Designing a nanobody against a phage minor tail protein

The target is a minor tail protein, or possibly one domain of it, from the tailed bacteriophages (Caudoviricetes).

Target sequence: MGTSKQFSTTVPIEPDADIEAARWLARESFERTADNRGMKIHDYTETIVPAADIPPKMGEHLPLPIDAYVWYRFTAVGRVDDDLAAWFTAESQHRNEVNAHAKSV

Starting nanobody: QLQLVESGGGLVQPGGSLRLSCEASGFTGTEAVLYWYRQAPGKQRELVAFIFTVGWTVYADSVKGRFTISRDNAKNTVYLQMNSLRPEDTAIYYCVTYVRVSGPYLEYWGKGTPVTVSS

The target's site includes a strand from K5 to I13, a helical face from A22 to R37, a helix-and-loop stretch from D53 to L62, and strand residues V49, W71 and R73. Numbering is sequential along each chain and follows no antibody scheme.

All structures and outcomes here are computed predictions, not measurements. Each step mutates the current lead, the best binder so far, and is compared with it.

1. Would F52M/Y105I hurt how this binder sticks to the target? Result: Yes, it is predicted to hurt badly. In the lead, CDR2's F52 rests on target P12 and L62, while CDR3's Y105 hydrogen-bonds to target T10 and lies against I54, P55 and M58. Both rings are lost, and the variant has no reliable pose.

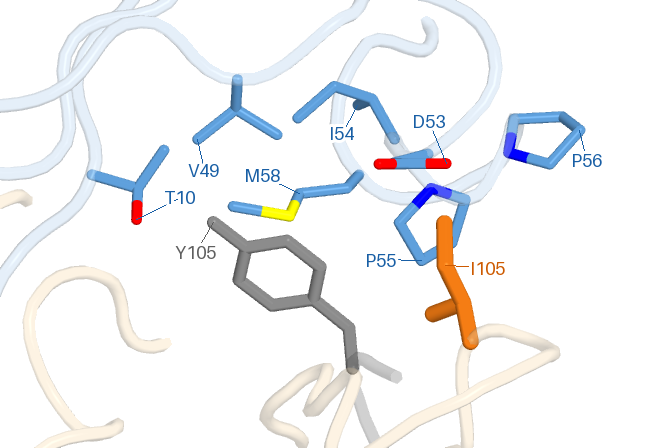
Y105I overlaid on the lead's pose near target T10, I54, P55 and M58, with the old side chain gray, the new one orange and target residues blue. Throughout, dashed lines are the polar contacts of just the one model drawn; some don't hold up in repeat predictions, and the text doesn't count them.

2. Does G29E/F52K compromise binding? Result: Yes, predicted binding is severely compromised. CDR1's G29 only grazes target R37 in the lead, whereas binder F52 covers a nonpolar patch. The variant cannot be placed confidently. Lysine's charge may suit that patch poorly, though either mutation could be responsible.

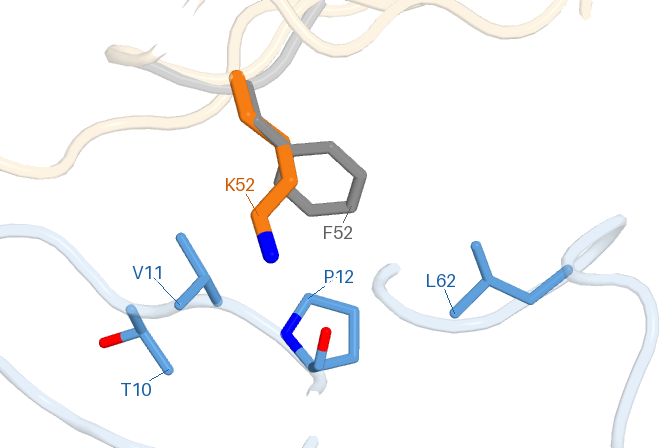
F52K overlaid on the lead's pose near target P12 and L62.

3. Would the G29Y/T53P variant outcompete the current lead? Result: No, it is expected to lose heavily. CDR2's T53 hydrogen-bonds to target T9 in the lead. Proline removes the hydroxyl and constrains the backbone, while tyrosine replaces a flexible glycine beside target R37. No dependable pose shows which matters more.

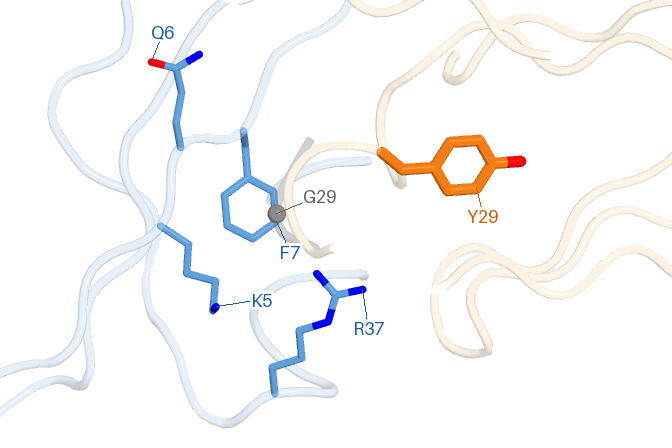
G29Y overlaid on the lead's pose near target K5, F7 and R37.

4. Would Y98W/Y105N weaken the binder's hold? Result: Yes, a large loss is predicted. CDR3's Y98 normally lies against target P55, K57 and M58, sharing that surface with binder Y105. The new pose is uncertain, but tryptophan may crowd the patch while asparagine leaves it partly uncovered.

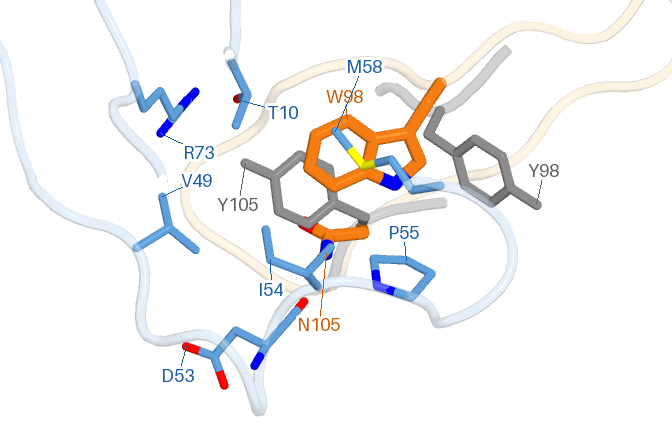
Y98W/Y105N overlaid on the lead's pose near target T10, P55 and M58.

5. Is binding compromised by F52I/V101Q? Result: Yes, modelled binding falls sharply, leaving no convincing pose. CDR3's V101 bonds to target R73 through its backbone, which glutamine could also do. Suspicion therefore leans toward losing the flat ring against target P12 and L62.

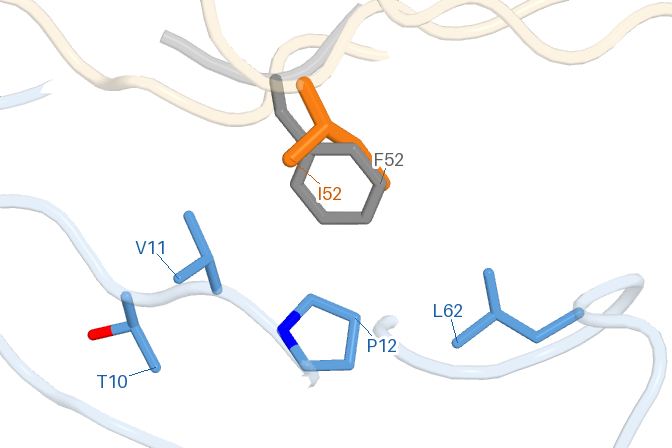
F52I overlaid on the lead's pose near target P12 and L62.

6. Would F52L/Y98L beat the current lead to the target? Result: No, it is predicted to fall far behind. Leucines replace the rings that meet target P12 and L62 on one side and P55, K57 and M58 on the other. No reliable pose emerges, suggesting that hydrophobicity alone is insufficient in at least one position.

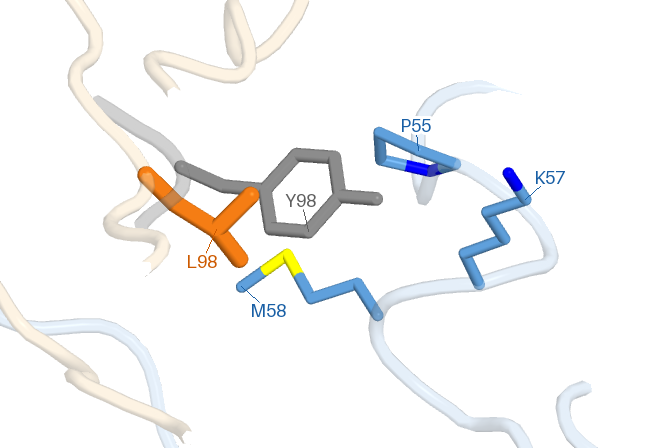
Y98L overlaid on the lead's pose near target P55, K57 and M58.

7. Would T30L/W56L hurt binding? Result: No real effect is predicted, and the lead stays. In CDR1, position 30 trades a glancing contact with target S8 for packing against S29. In CDR2, position 56 leaves target I13 and A22 and merely brushes P12 and L62. Gains elsewhere, including binder F52 against target W71, may offset that loss.

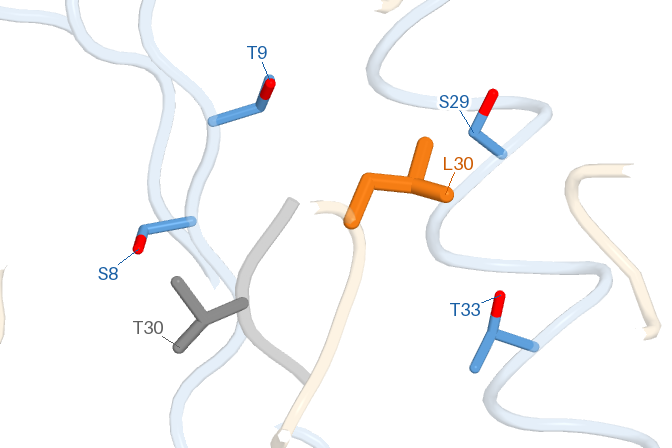
T30L near target S8 and S29, with the old binder overlaid on the new pose.

8. Does Y35A/Y105L compromise binding? Result: Yes, severely, according to the prediction. CDR1's Y35 normally presses against target M58 and hydrogen-bonds to its backbone, and binder Y105 covers the same methionine. Removing both rings plausibly exposes this patch, although the variant has no trustworthy pose.

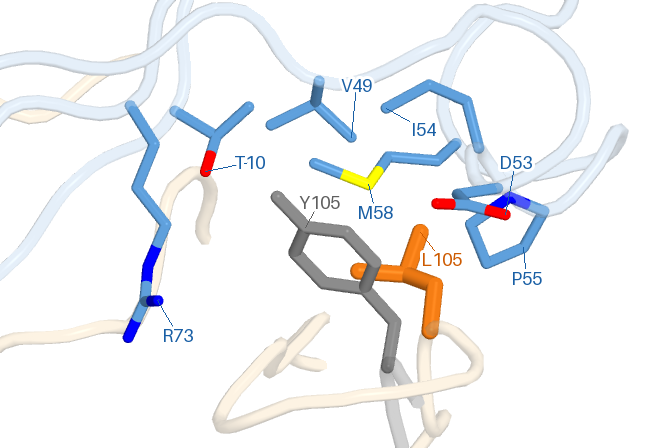
Y105L overlaid on the lead's pose near target T10, I54, P55 and M58.

9. Would T28K/T30F outcompete the current lead? Result: No, it is expected to lose by a wide margin. Binder T28 only skims target K5 and R37, and binder T30 skims target S8, so lost contacts explain little. Charge repulsion from lysine or crowding by phenylalanine is possible, but the pose is unresolved.

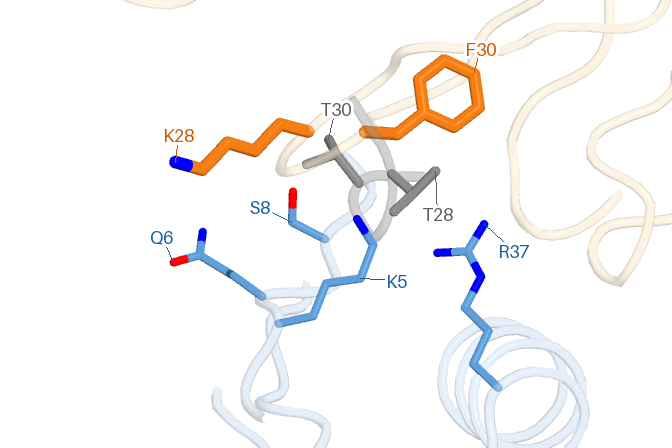
T28K/T30F near target K5, Q6, S8 and R37.

10. Would Y98D/R100D hurt how the binder sticks? Result: Yes, it is predicted to hurt greatly. CDR3's R100 lies against target R73 despite their like charges, and bonds to it through the backbone. Aspartate offers a complementary charge, yet no credible pose results. Both replacements may be too short and polar to preserve the packing.

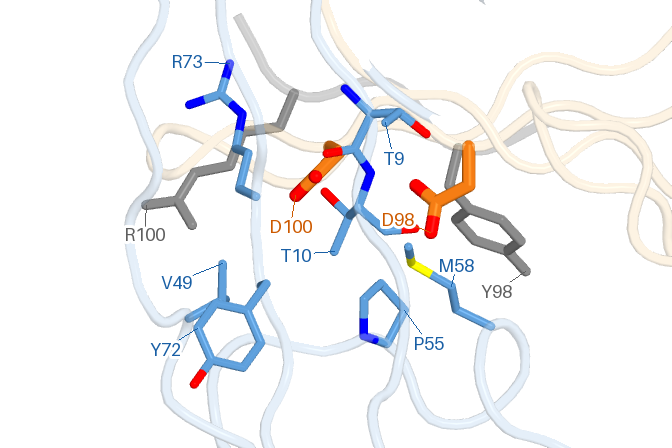
Y98D/R100D overlaid on the lead's pose near target P55, M58 and R73.

11. Is binding compromised by Y35D/Y98W? Result: Yes, computed binding is far weaker, with no reliable pose. Both original tyrosines touch target M58. A charge beside that nonpolar side chain, an oversized ring, or both could explain the loss.

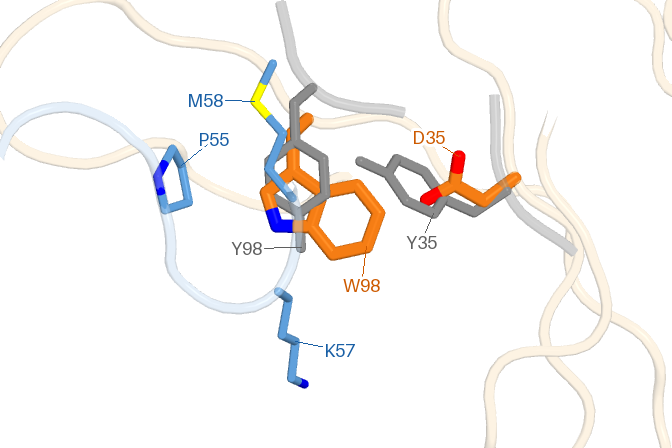
Y35D/Y98W overlaid on the lead's pose near target P55, K57 and M58.

12. Would T30S/Y35N win against the current lead? Result: No, it is predicted to lose. Binder S30 touches the target strand only lightly, much as threonine does, but N35 gives up target M58 and finds no steady partner. Binder F50 and F52 also leave target L62. New contacts from binder E31 to the strand apparently do not compensate.

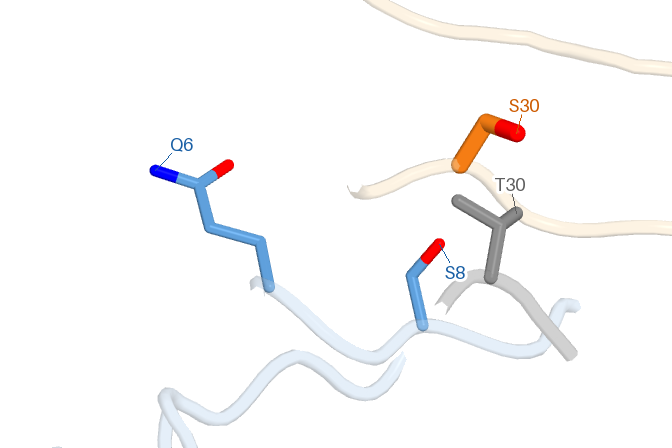
T30S near target Q6 and S8.

13. Would T28A/Y35F hurt binding? Result: No, it is predicted to help, and the variant becomes the current lead. Binder F35 loses the hydrogen bond but packs against target K57 and M58, suggesting the hydroxyl is dispensable. Binder A28 makes only light contact. The backbones of binder G29, E31 and R100 gain hydrogen bonds to target S8 or T9, and binder R45 no longer sits near the like-charged target K57. Neither mutation can be credited alone.

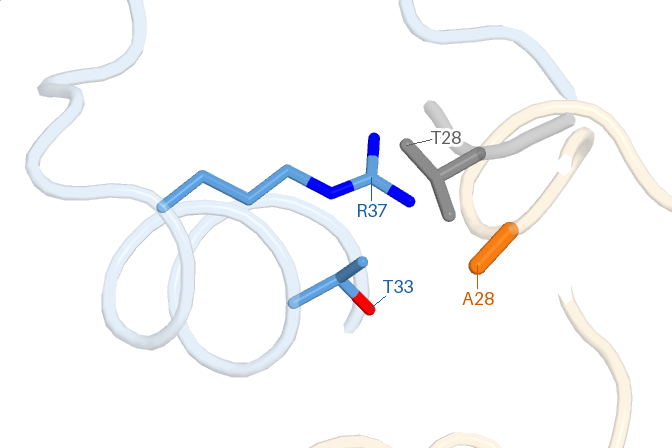
T28A near target T33 and R37, with the old binder overlaid on the new pose.

14. Does T30H/F50M compromise binding? Result: No, it strengthens predicted binding, and both mutations carry forward. Where threonine only brushes the strand, binder H30 packs against target Q6 and F7 and hydrogen-bonds to S8 and the Q6 backbone. In CDR2, M50 touches target H61 and L62 more loosely than phenylalanine, while framework Y37 gains a hydrogen bond to target H61. Histidine's polar ring plausibly helps, though its effect is not isolated.

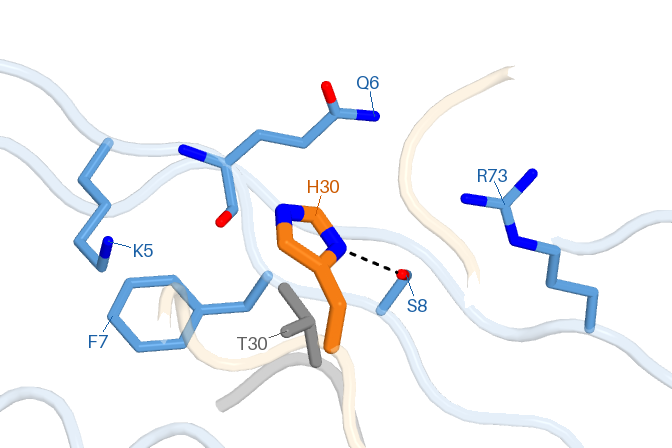
T30H near target Q6, F7 and S8.

15. Would H30S/A32Y outcompete the current lead? Result: No, it is expected to lose heavily. Binder position 30 abandons the strand for target T33, and position 32 exchanges packing on target T10 for a faint touch on S8. Binder G29 also loses its backbone bond with target S8. Tyrosine may be too large for alanine's space.

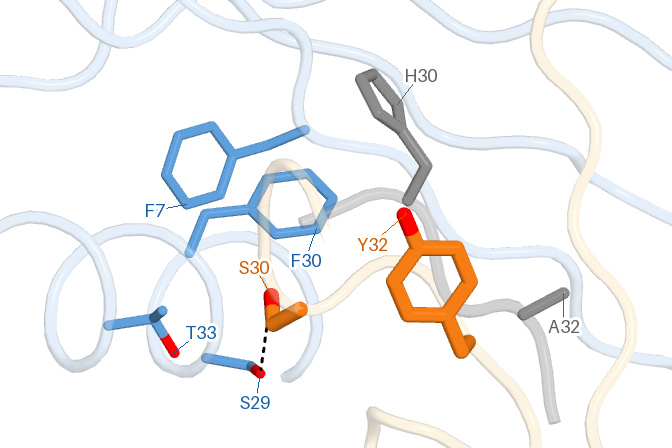
H30S/A32Y near target F7, S29 and T33, with the old binder overlaid on the new pose.

16. Would F35L/T53Q weaken the binder's hold? Result: No, little change is predicted, and the lead stays. Binder L35 loses the packing on target M58 and just grazes K57. Binder Q53 still lies against target T9 but shifts its hydrogen bond to S29. Gains such as binder A32 meeting target M58 may balance the losses.

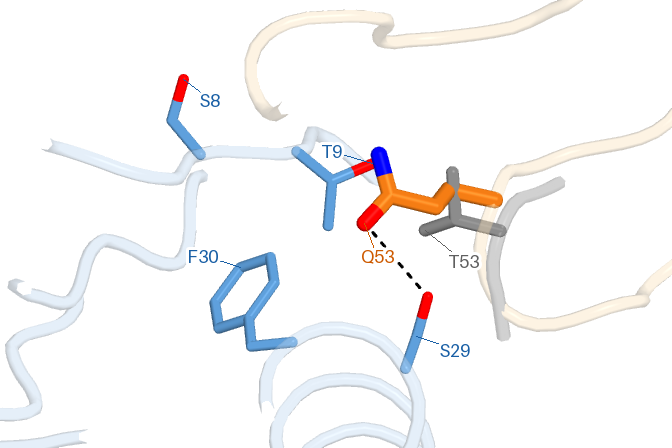
T53Q near target T9 and S29.

17. Does H30S/Y98L compromise binding? Result: No, predicted binding is about unchanged, and the lead stays. Binder S30 keeps the packing on target Q6 and F7 and bonds backbone to backbone with S8. Binder L98 retains target P55 and M58 but loses K57. This tolerance points toward A32Y as the problem in step 15 and, less securely because the lead differs, F52L in step 6.

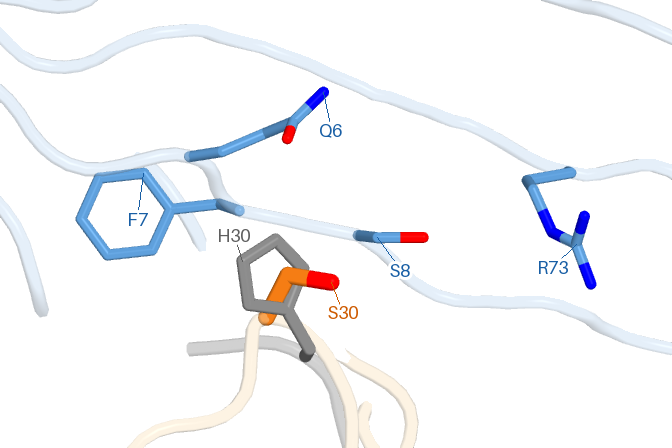
H30S near target Q6, F7 and S8.

The best design overall is T28A/T30H/Y35F/F50M, from step 14. It is predicted to bind far better than the starting nanobody, with moderate confidence in the modelled interface.

Final sequence: QLQLVESGGGLVQPGGSLRLSCEASGFAGHEAVLFWYRQAPGKQRELVAMIFTVGWTVYADSVKGRFTISRDNAKNTVYLQMNSLRPEDTAIYYCVTYVRVSGPYLEYWGKGTPVTVSS

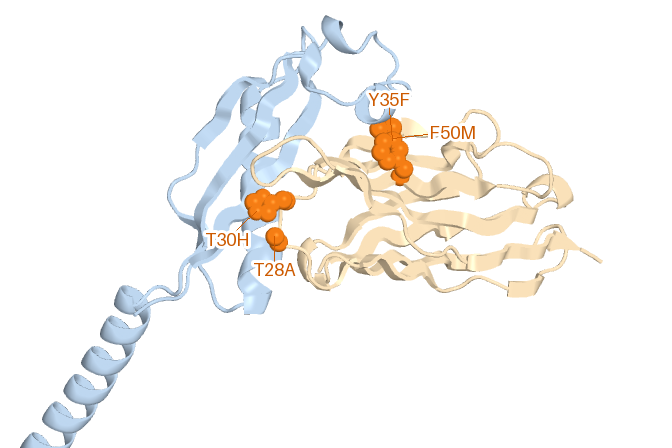
The final complex, with the target pale blue, the binder pale orange and the side chains of T28A/T30H/Y35F/F50M as orange spheres.

The predictions favor a binder that covers the target's nonpolar patches and hydrogen-bonds along its K5 to I13 strand. Because mutations come in pairs, each positional preference is an inference. Binder F52, against target P12 and L62, and binder Y105, against target T10, I54, P55 and M58, appear to need their aromatic rings, since every variant replacing either fares far worse. Near target M58, binder positions 35 and 98 favor sizeable hydrophobic side chains, phenylalanine and tyrosine respectively, with leucine tolerated at either in some combinations.

Along the strand, the predictions favor small residues at binder positions 28, 29 and 32, with histidine at 30, where serine can also serve. Binder position 53 suits a hydrogen-bonding threonine or glutamine, and the backbones of binder R100 and V101 hold target R73. The predictions argue against bulky residues at binder 28, 29 or 32, small or strongly polar ones at 35, proline at 53, tryptophan at 98, and paired aspartates at 98 and 100.